User: A phenylalanine on a helix, beside an exposed strand edge, marks this site on an Actinomycetes thioesterase. Here are the two chains.

Target: MTAVSKRDDPVGFTNEFIRGTVPGIYEGFGIRIVELESGRAVATVPIATNGNHLGTMYAGALFGVAEVLGGALAIVDYDTDRFLPTVKDLQISFRRPATTDVRGEASLDAATRERMRREVESSGRSEFVVDAVLVDAAGTVVATTHGVYQVRAVR

Starting minibinder: GDDDDDDDGDFFSYSLTFTDSGGNKLELTATSNRISMSIIFADDDDDLNEETYRSFHAFLEQAEELAGQFFAAINSLLALQFDDDDDQ

The predicted pose of the binder on its target:
């Protein structure tokens, strides 16, 4: 296994971090970060292994693909040897049944990232809100989420 | 009459609270078209250590499993709101 540098490959680094910390999300649901930069994250979850008896995506898989976006937004900007993200609250609103692979996208604006940097520097932690949109293969919004996350110093 | 204002499509609420042996809590709530998950840590210190971090991730794995079971049970009720057609 080749070590992955976050600077060279933030997507690969973040997926390895998820695999190591929440393997049920990575291995069980097949959730992957596919795009990642400061302030923007995209993740996917496949329908093939996550459909219920009605052919619609299992709610846990939709929660999972949304949940990882807040963590990814923190991981891209904070050294995981020194700081770790946690989820505090995640609310999902279902708009339509999801019957295909689903793509989740979230962002964190520059003002929020600057506030977080200051709070982390002064107190070792910062709380932030992430709203995500989940779309199916046709681009139809199947769910939206509102999440509260925290980045915290590690000893 | 008597059930003119019976808007049974508007209102249901199901909740689950799970607390592990360390005092970490998962709160799940499902209503008509909204599901929320709240995670409350028993230990709110300033820094995470390895033992607390491992306990947190063990709790998260358990919480994801419980949430999946809870939402699978609720999904058929939610599907009735989206796709409650008589499939003949």
């Amino acid at each position: 296994m080749t070590a992955v540098s976050k600077r060279d490959d933030p997507v690969g680094f973040t997926n390895e971090f998820i695999r190591g910390t929440v393997p049920g999300i990575y291995e069980g649901f097949g959730i992957r970060i596919v795009e990642l930069e400061s302030g923007r994250a995209v993740a996917t979850v496949p329908i093939a292994t996550n459909g219920n008896h009605l052919g619609t995506m299992y709610a846990g898989a939709l929660f999972g693909v949304a949940e990882v976006l807040g963590g990814a937004l923190a991981i891209v900007d904070y050294d995981t040897d020194r700081f770790l993200p946690t989820v505090k609250d995640l609310q999902i609103s279902f708009r339509r049944p999801a019957t295909t692979d689903v793509r989740g996208e979230a962002s964190l604006d520059a003002a929020t990232r600057e506030r977080m940097r200051r709070e982390v520097e002064s107190s070792g932690r910062s709380e932030f809100v992430v709203d995500a949109v989940l779309v199916d293969a046709a681009g139809t919004v199947v769910a939206t989420t509102h999440g509260v996350y925290q980045v915290r110093a590690v000893r | 009459g008597d059930d003119d204002d019976d808007d049974d499509g508007d209102f249901f609420s199901y909740s689950l609270t799970f607390t592990d042996s360390g005092g970490n809590k998962l709160e799940l709530t499902a209503t008509s078209n909204r599901i929320s998950m709240s995670i409350i840590f028993a230990d709110d210190d300033d820094d995470l250590n390895e033992e607390t971090y491992r306990s947190f991730h063990a709790f998260l794995e358990q919480a994801e499993e419980l949430a999946g079971q809870f939402f699978a049970a609720i999904n058929s009720l939610l599907a009735l709101q989206f796709d409650d057609d008589d499939d003949q």

How do they meet?

Advisor: Every structure and binding change here is a computational prediction, not an observation. The binder's third strand pairs with the target's edge through Ile35, Met37 and Ile39. Binder residues Ile35, Met37 and Phe71 surround that phenylalanine, Phe63, while an acidic loop approaches the target's arginines. This design is our initial template.

User: Would ordering Arg34Glu with Phe71Trp give me a better binder?

Advisor: No, a worse one is predicted. The template's Arg34 rests on target Gln91, and its Phe71 on Ala59 and Phe63. The candidate cannot be placed reliably, and either the charge reversal or the larger ring could be responsible.

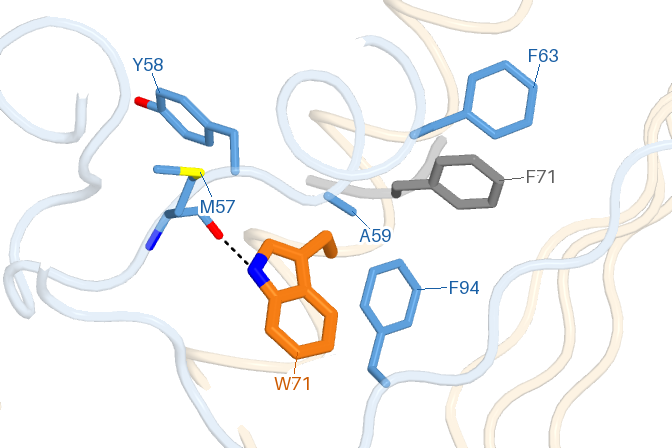
Phe71Trp near target Ala59, Phe63 and Phe94, with the old side chain gray, the new one orange and target residues blue. These views use one predicted model apiece and draw its polar contacts as dashes; the text follows the consensus of the predictions, so the two can differ.

User: Would the Leu78Ile variant bind more weakly than the template, or more strongly?

Advisor: Probably neither; the predictions are roughly equal. Leu78 has no lasting contact, whereas isoleucine reaches target Phe94. Even with new contacts from binder Asp44 and Glu64, that brings no clear gain, so the template stays.

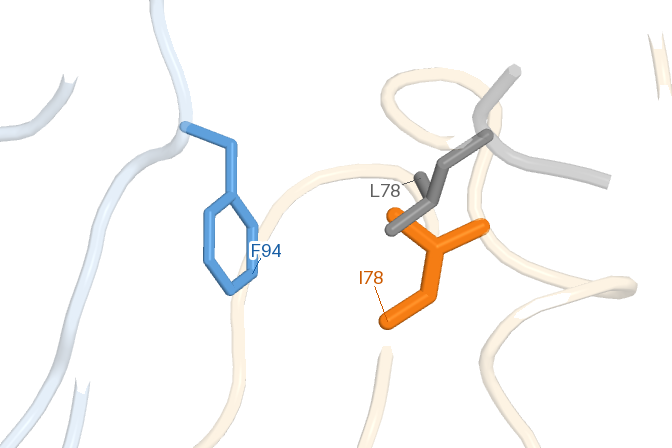
Leu78Ile beside target Phe94.

User: Does Asn75Asp undermine what the template does well?

Advisor: No, it builds on it, with a large predicted gain. Asn75 only grazes target Tyr58 and Ala59. Aspartate settles against Tyr58 and hydrogen-bonds to the Ala59 backbone as the binder shifts position. Ala59 begins a helix, where free backbone NH groups plausibly welcome a negative charge. This becomes the template.

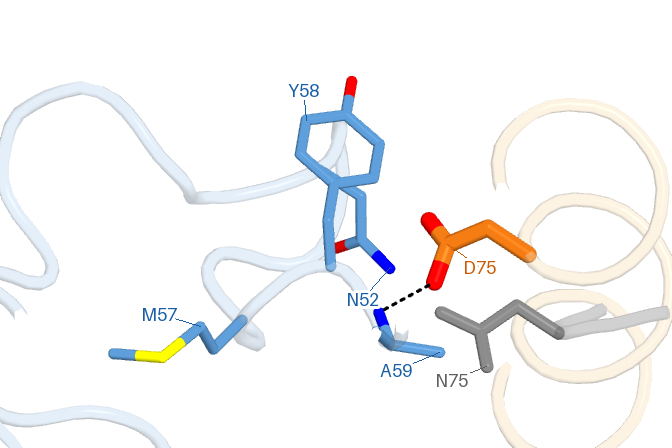
Asn75Asp by target Tyr58 and Ala59.

User: What happens to binding with Asp46Glu and Phe56Arg?

Advisor: It is predicted to improve, and both mutations carry forward. Asp46 skims target Ser123 and Arg125, while Glu46 bonds to Arg152 through its own backbone. Arg56 gives up phenylalanine's packing on target Leu84 and Arg152 and puts a like charge near the latter, and binder Asp45 loses a hydrogen bond. These contacts don't readily explain the gain.

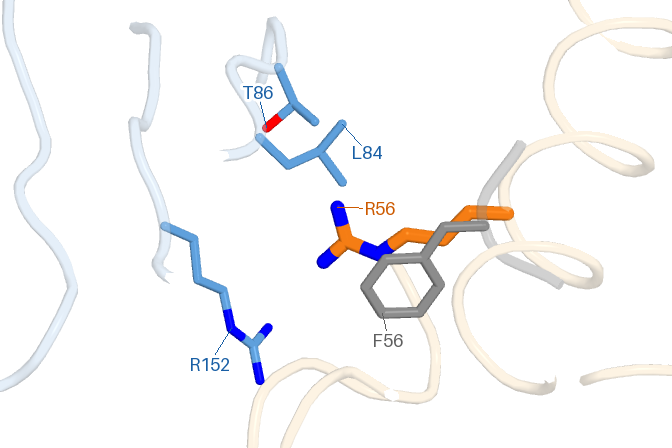
Phe56Arg near target Leu84, Thr86 and Arg152.

User: Is the binder worse after Arg34Asn?

Advisor: Yes, it is expected to bind worse, so Arg34 stays. Asparagine keeps the hydrogen bond to target Ser93 and adds one to the Ile92 backbone, but loses the packing on Gln91. Arginine's long side chain may be worth more than the extra bond.

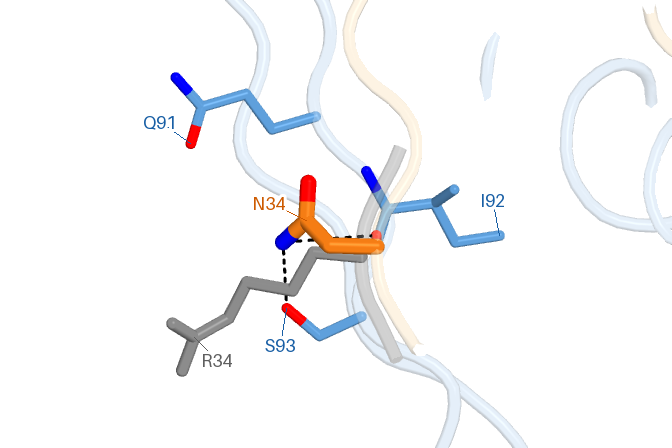
Arg34Asn along target Gln91, Ile92 and Ser93.

User: Good or bad for binding: Glu46Met, Phe71Tyr and Ala79Ile?

Advisor: Very bad, by prediction. Met46 retains the backbone bond to target Arg152, Tyr71 still meets Ala59, Gly60 and Phe63, and Ile79 loses alanine's faint touch on Asn52 and Leu54. The binder shifts, and its Asp43 lets go of Arg152. Burying tyrosine's hydroxyl could be costly, but no mutation is isolated.

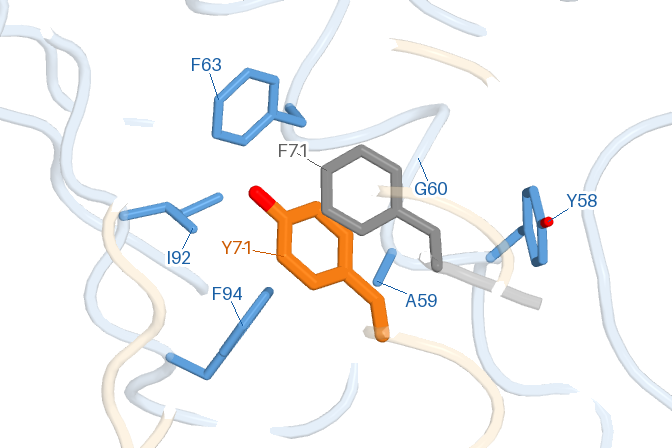
Phe71Tyr against target Ala59, Gly60 and Phe63.

User: Would Ser38Asp, Phe71Gly and Asp85Asn give me a better binder?

Advisor: No, a far worse one is predicted, with no dependable binding arrangement. In the template, Ser38 hydrogen-bonds to target Asp89, which an aspartate might repel. Glycine removes the ring covering target Phe63, while binder Asp85 has no steady contact to lose. The first two are the likelier culprits.

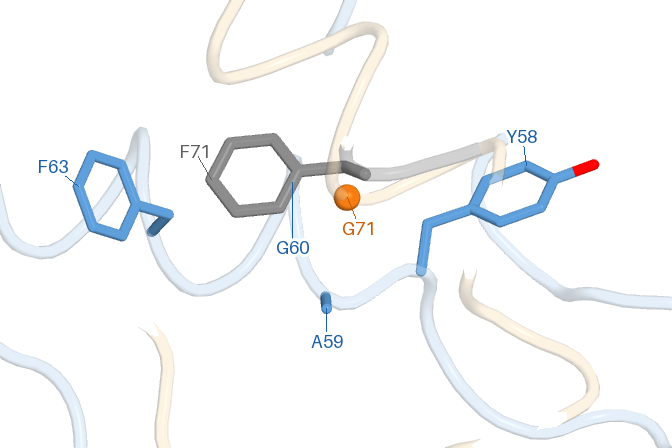
Phe71Gly opposite target Ala59, Gly60 and Phe63.

User: Would a candidate with Tyr53Trp and His57Asn bind more weakly or more strongly?

Advisor: About equally, the prediction says, so neither is kept. Trp53 retains tyrosine's contact with target Leu84 and adds packing and a hydrogen bond at Val154. Position 57 makes no regular contact either way. Binder Asp44 replaces Asp43 at target Arg152 and Leu48 leaves Leu84, so gains and losses may cancel.

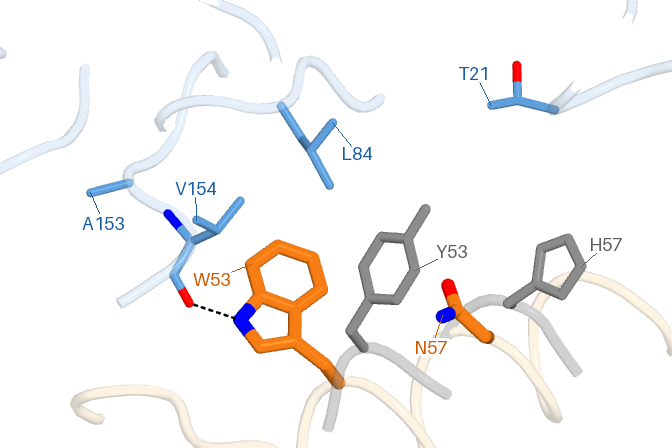
Tyr53Trp and His57Asn, with target Thr21, Leu84 and Val154.

User: Do Leu48Ala, Tyr53Asp and Ile74Val undermine the template?

Advisor: No, they are predicted to build on it, and all three join the template. Asp53 trades packing on target Leu84 for a salt bridge with Arg152 and a hydrogen bond to the Arg155 backbone. Ala48 gives up most of leucine's packing, and position 74 remains out of contact. Binder Asp47 gains a salt bridge with Arg125, although Phe41, Asp43 and Asp44 lose contacts. Charge pairing plausibly outweighs those losses, but the credit can't be divided.

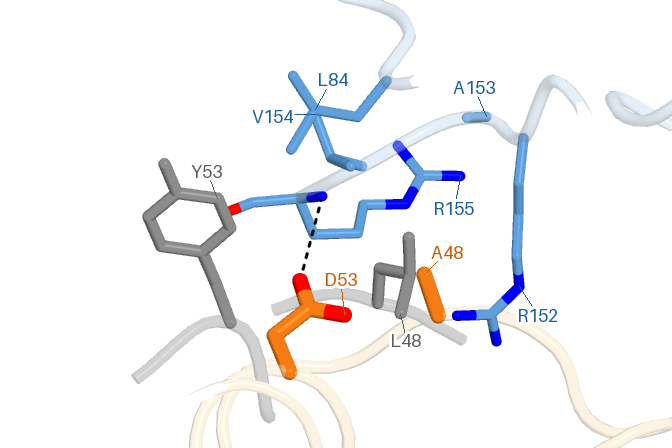
Leu48Ala and Tyr53Asp near target Leu84, Arg152 and Arg155.

User: What happens to binding with Arg34Gly, Asp45Gly and Phe71Tyr?

Advisor: It is predicted to deteriorate sharply, and no trustworthy complex emerges. The template's Arg34 and Asp45 now touch the target only lightly, but glycines could loosen their strand and loop. Tyrosine again alters the ring lying on target Gly60 and Phe63, so the cause is ambiguous.

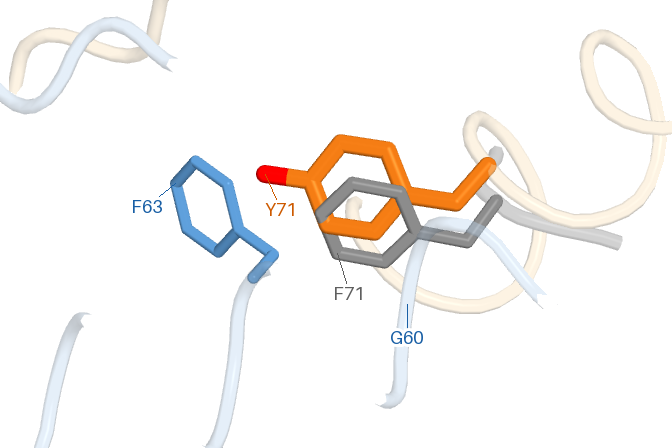
Phe71Tyr beside target Gly60 and Phe63.

User: Is the binder worse after Asp75Leu?

Advisor: Yes, far worse in the prediction, with its placement left uncertain. Leucine's side chain cannot make aspartate's hydrogen bond to the target's Ala59 backbone. This single mutation supports the idea that the helix start needs a polar partner.

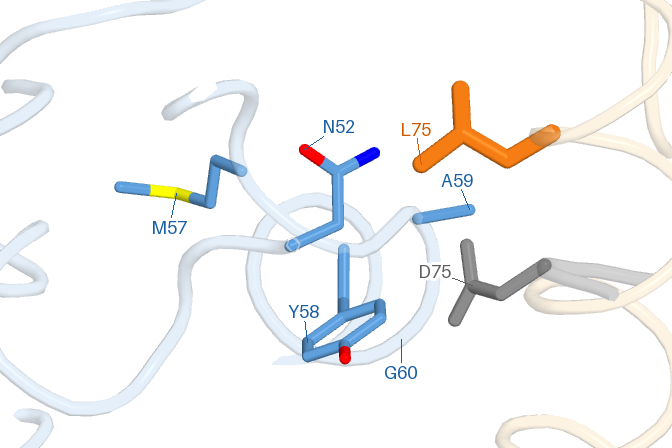
Asp75Leu near target Tyr58, Ala59 and Gly60.

User: Good or bad: Ala48Arg, Arg56Trp and Asp75Gln?

Advisor: Bad, with a large predicted loss. Gln75 still leans on target Tyr58 but misses the Ala59 bond. Arg48 brushes Ser123 and Gly124 instead of the target's tail, and Trp56 packs on Arg152 without arginine's like charge. Losing Asp75 fits the earlier results, though the other mutations may contribute.

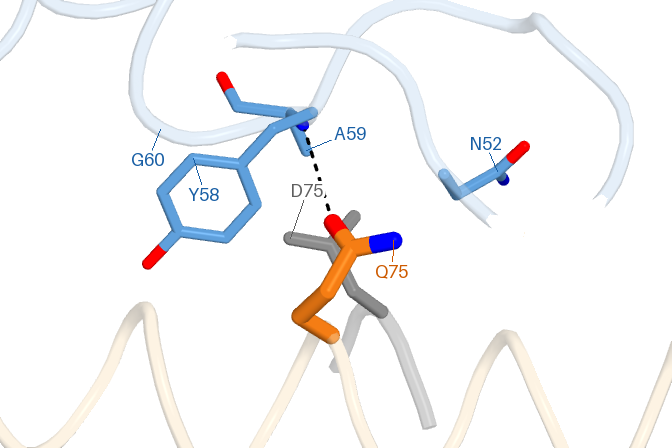
Asp75Gln by target Tyr58 and Ala59.

User: Would ordering Asp2Ser, Ala48Pro and Asp83Ile give me a better binder?

Advisor: No, an equivalent one is expected, so the template stands. Pro48 sits more firmly than alanine on target Arg152 and Ala153, and binder Glu46 gains a backbone bond to Arg125, without evident benefit. Positions 2 and 83 have no persistent contact before or after.

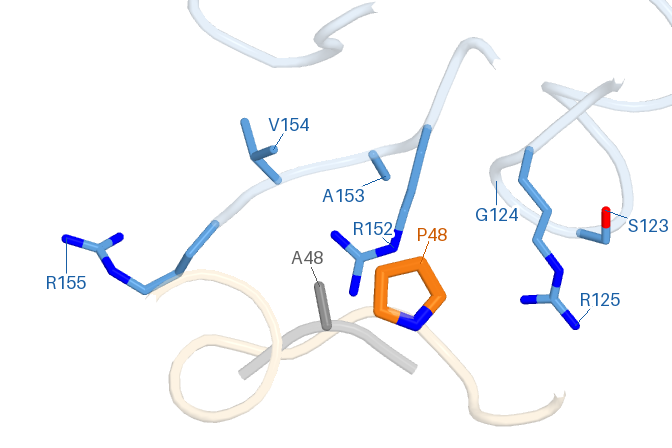
Ala48Pro near target Arg125, Arg152 and Ala153.

User: Would the Phe82Leu variant bind more weakly or more strongly?

Advisor: Probably neither, as the predictions are similar. Phe82 packs on the target in the starting design but no longer does in this template, and leucine merely brushes target Leu54. Little seems at stake, and Phe82 stays.

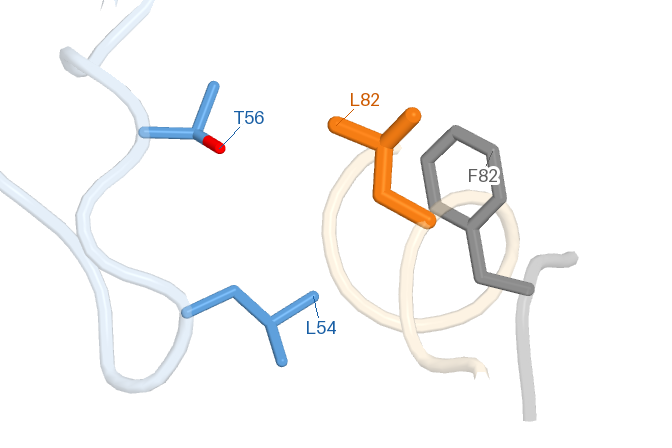
Phe82Leu near target Leu54 and Thr56.

User: Do Ile35Thr, Phe41Leu and Asn49Gln undermine the template?

Advisor: Yes, severely, according to the prediction, which finds no convincing fit. The template's Ile35 nestles among target Phe63, Ile92 and Phe94, a greasy patch that smaller, polar threonine probably suits poorly. Phe41 and Asn49 hardly reach target Thr86 and Arg155, so Ile35Thr is the main suspect, though never tested alone.

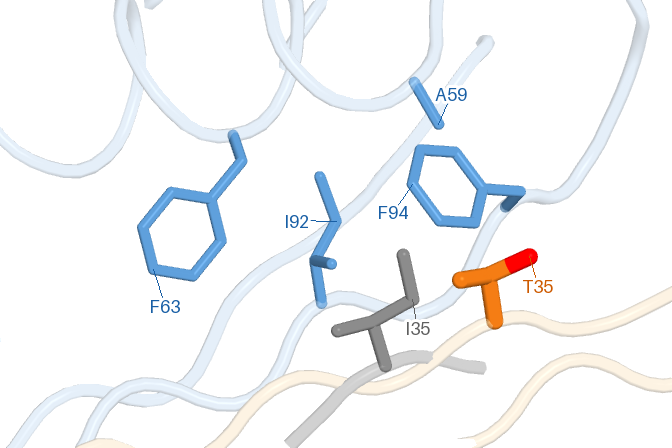
Ile35Thr among target Phe63, Ile92 and Phe94.

User: Which design is best overall?

Advisor: The template carrying Asp46Glu, Leu48Ala, Tyr53Asp, Phe56Arg, Ile74Val and Asn75Asp. It is predicted to bind far better than the start, with a confidently modelled interface.

Final sequence: GDDDDDDDGDFFSYSLTFTDSGGNKLELTATSNRISMSIIFADDDEDANEETDRSRHAFLEQAEELAGQFFAAVDSLLALQFDDDDDQ

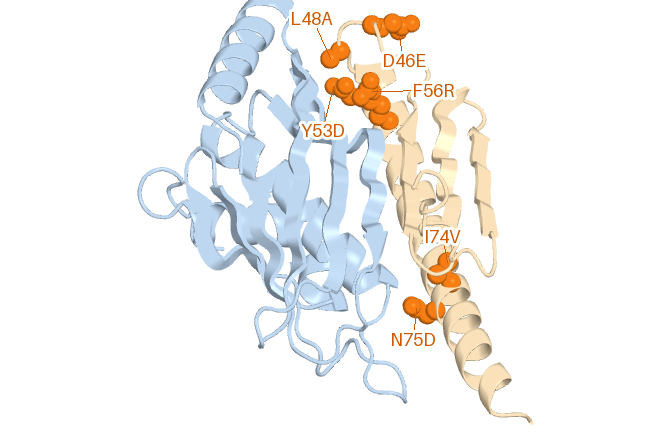
The whole final complex, with the target pale blue, the binder pale orange and side chains that differ from the start as orange spheres.

User: What does this target want from a binder?

Advisor: The predictions favor a strand paired with target Lys88, Leu90, Ile92 and Phe94, with binder Ser38 bonding to Asp89. Hydrophobic Ile35, Met37 and Phe71 should enclose target Phe63. The clearest preference is for the short, charged Asp75 at the target's Ala59 backbone. Acidic groups also appear to suit the target's basic patch, with Asp44 at Lys88, Asp47 at Arg125 and Asp53 at Arg152.

They disfavor neutral replacements for Asp75 and shortening Arg34. Changing Phe71, making position 35 polar or placing an acid opposite target Asp89 also looks risky, though that evidence comes only from combined mutations. Extra packing from binder positions 48, 53 or 78 brings no clear predicted gain.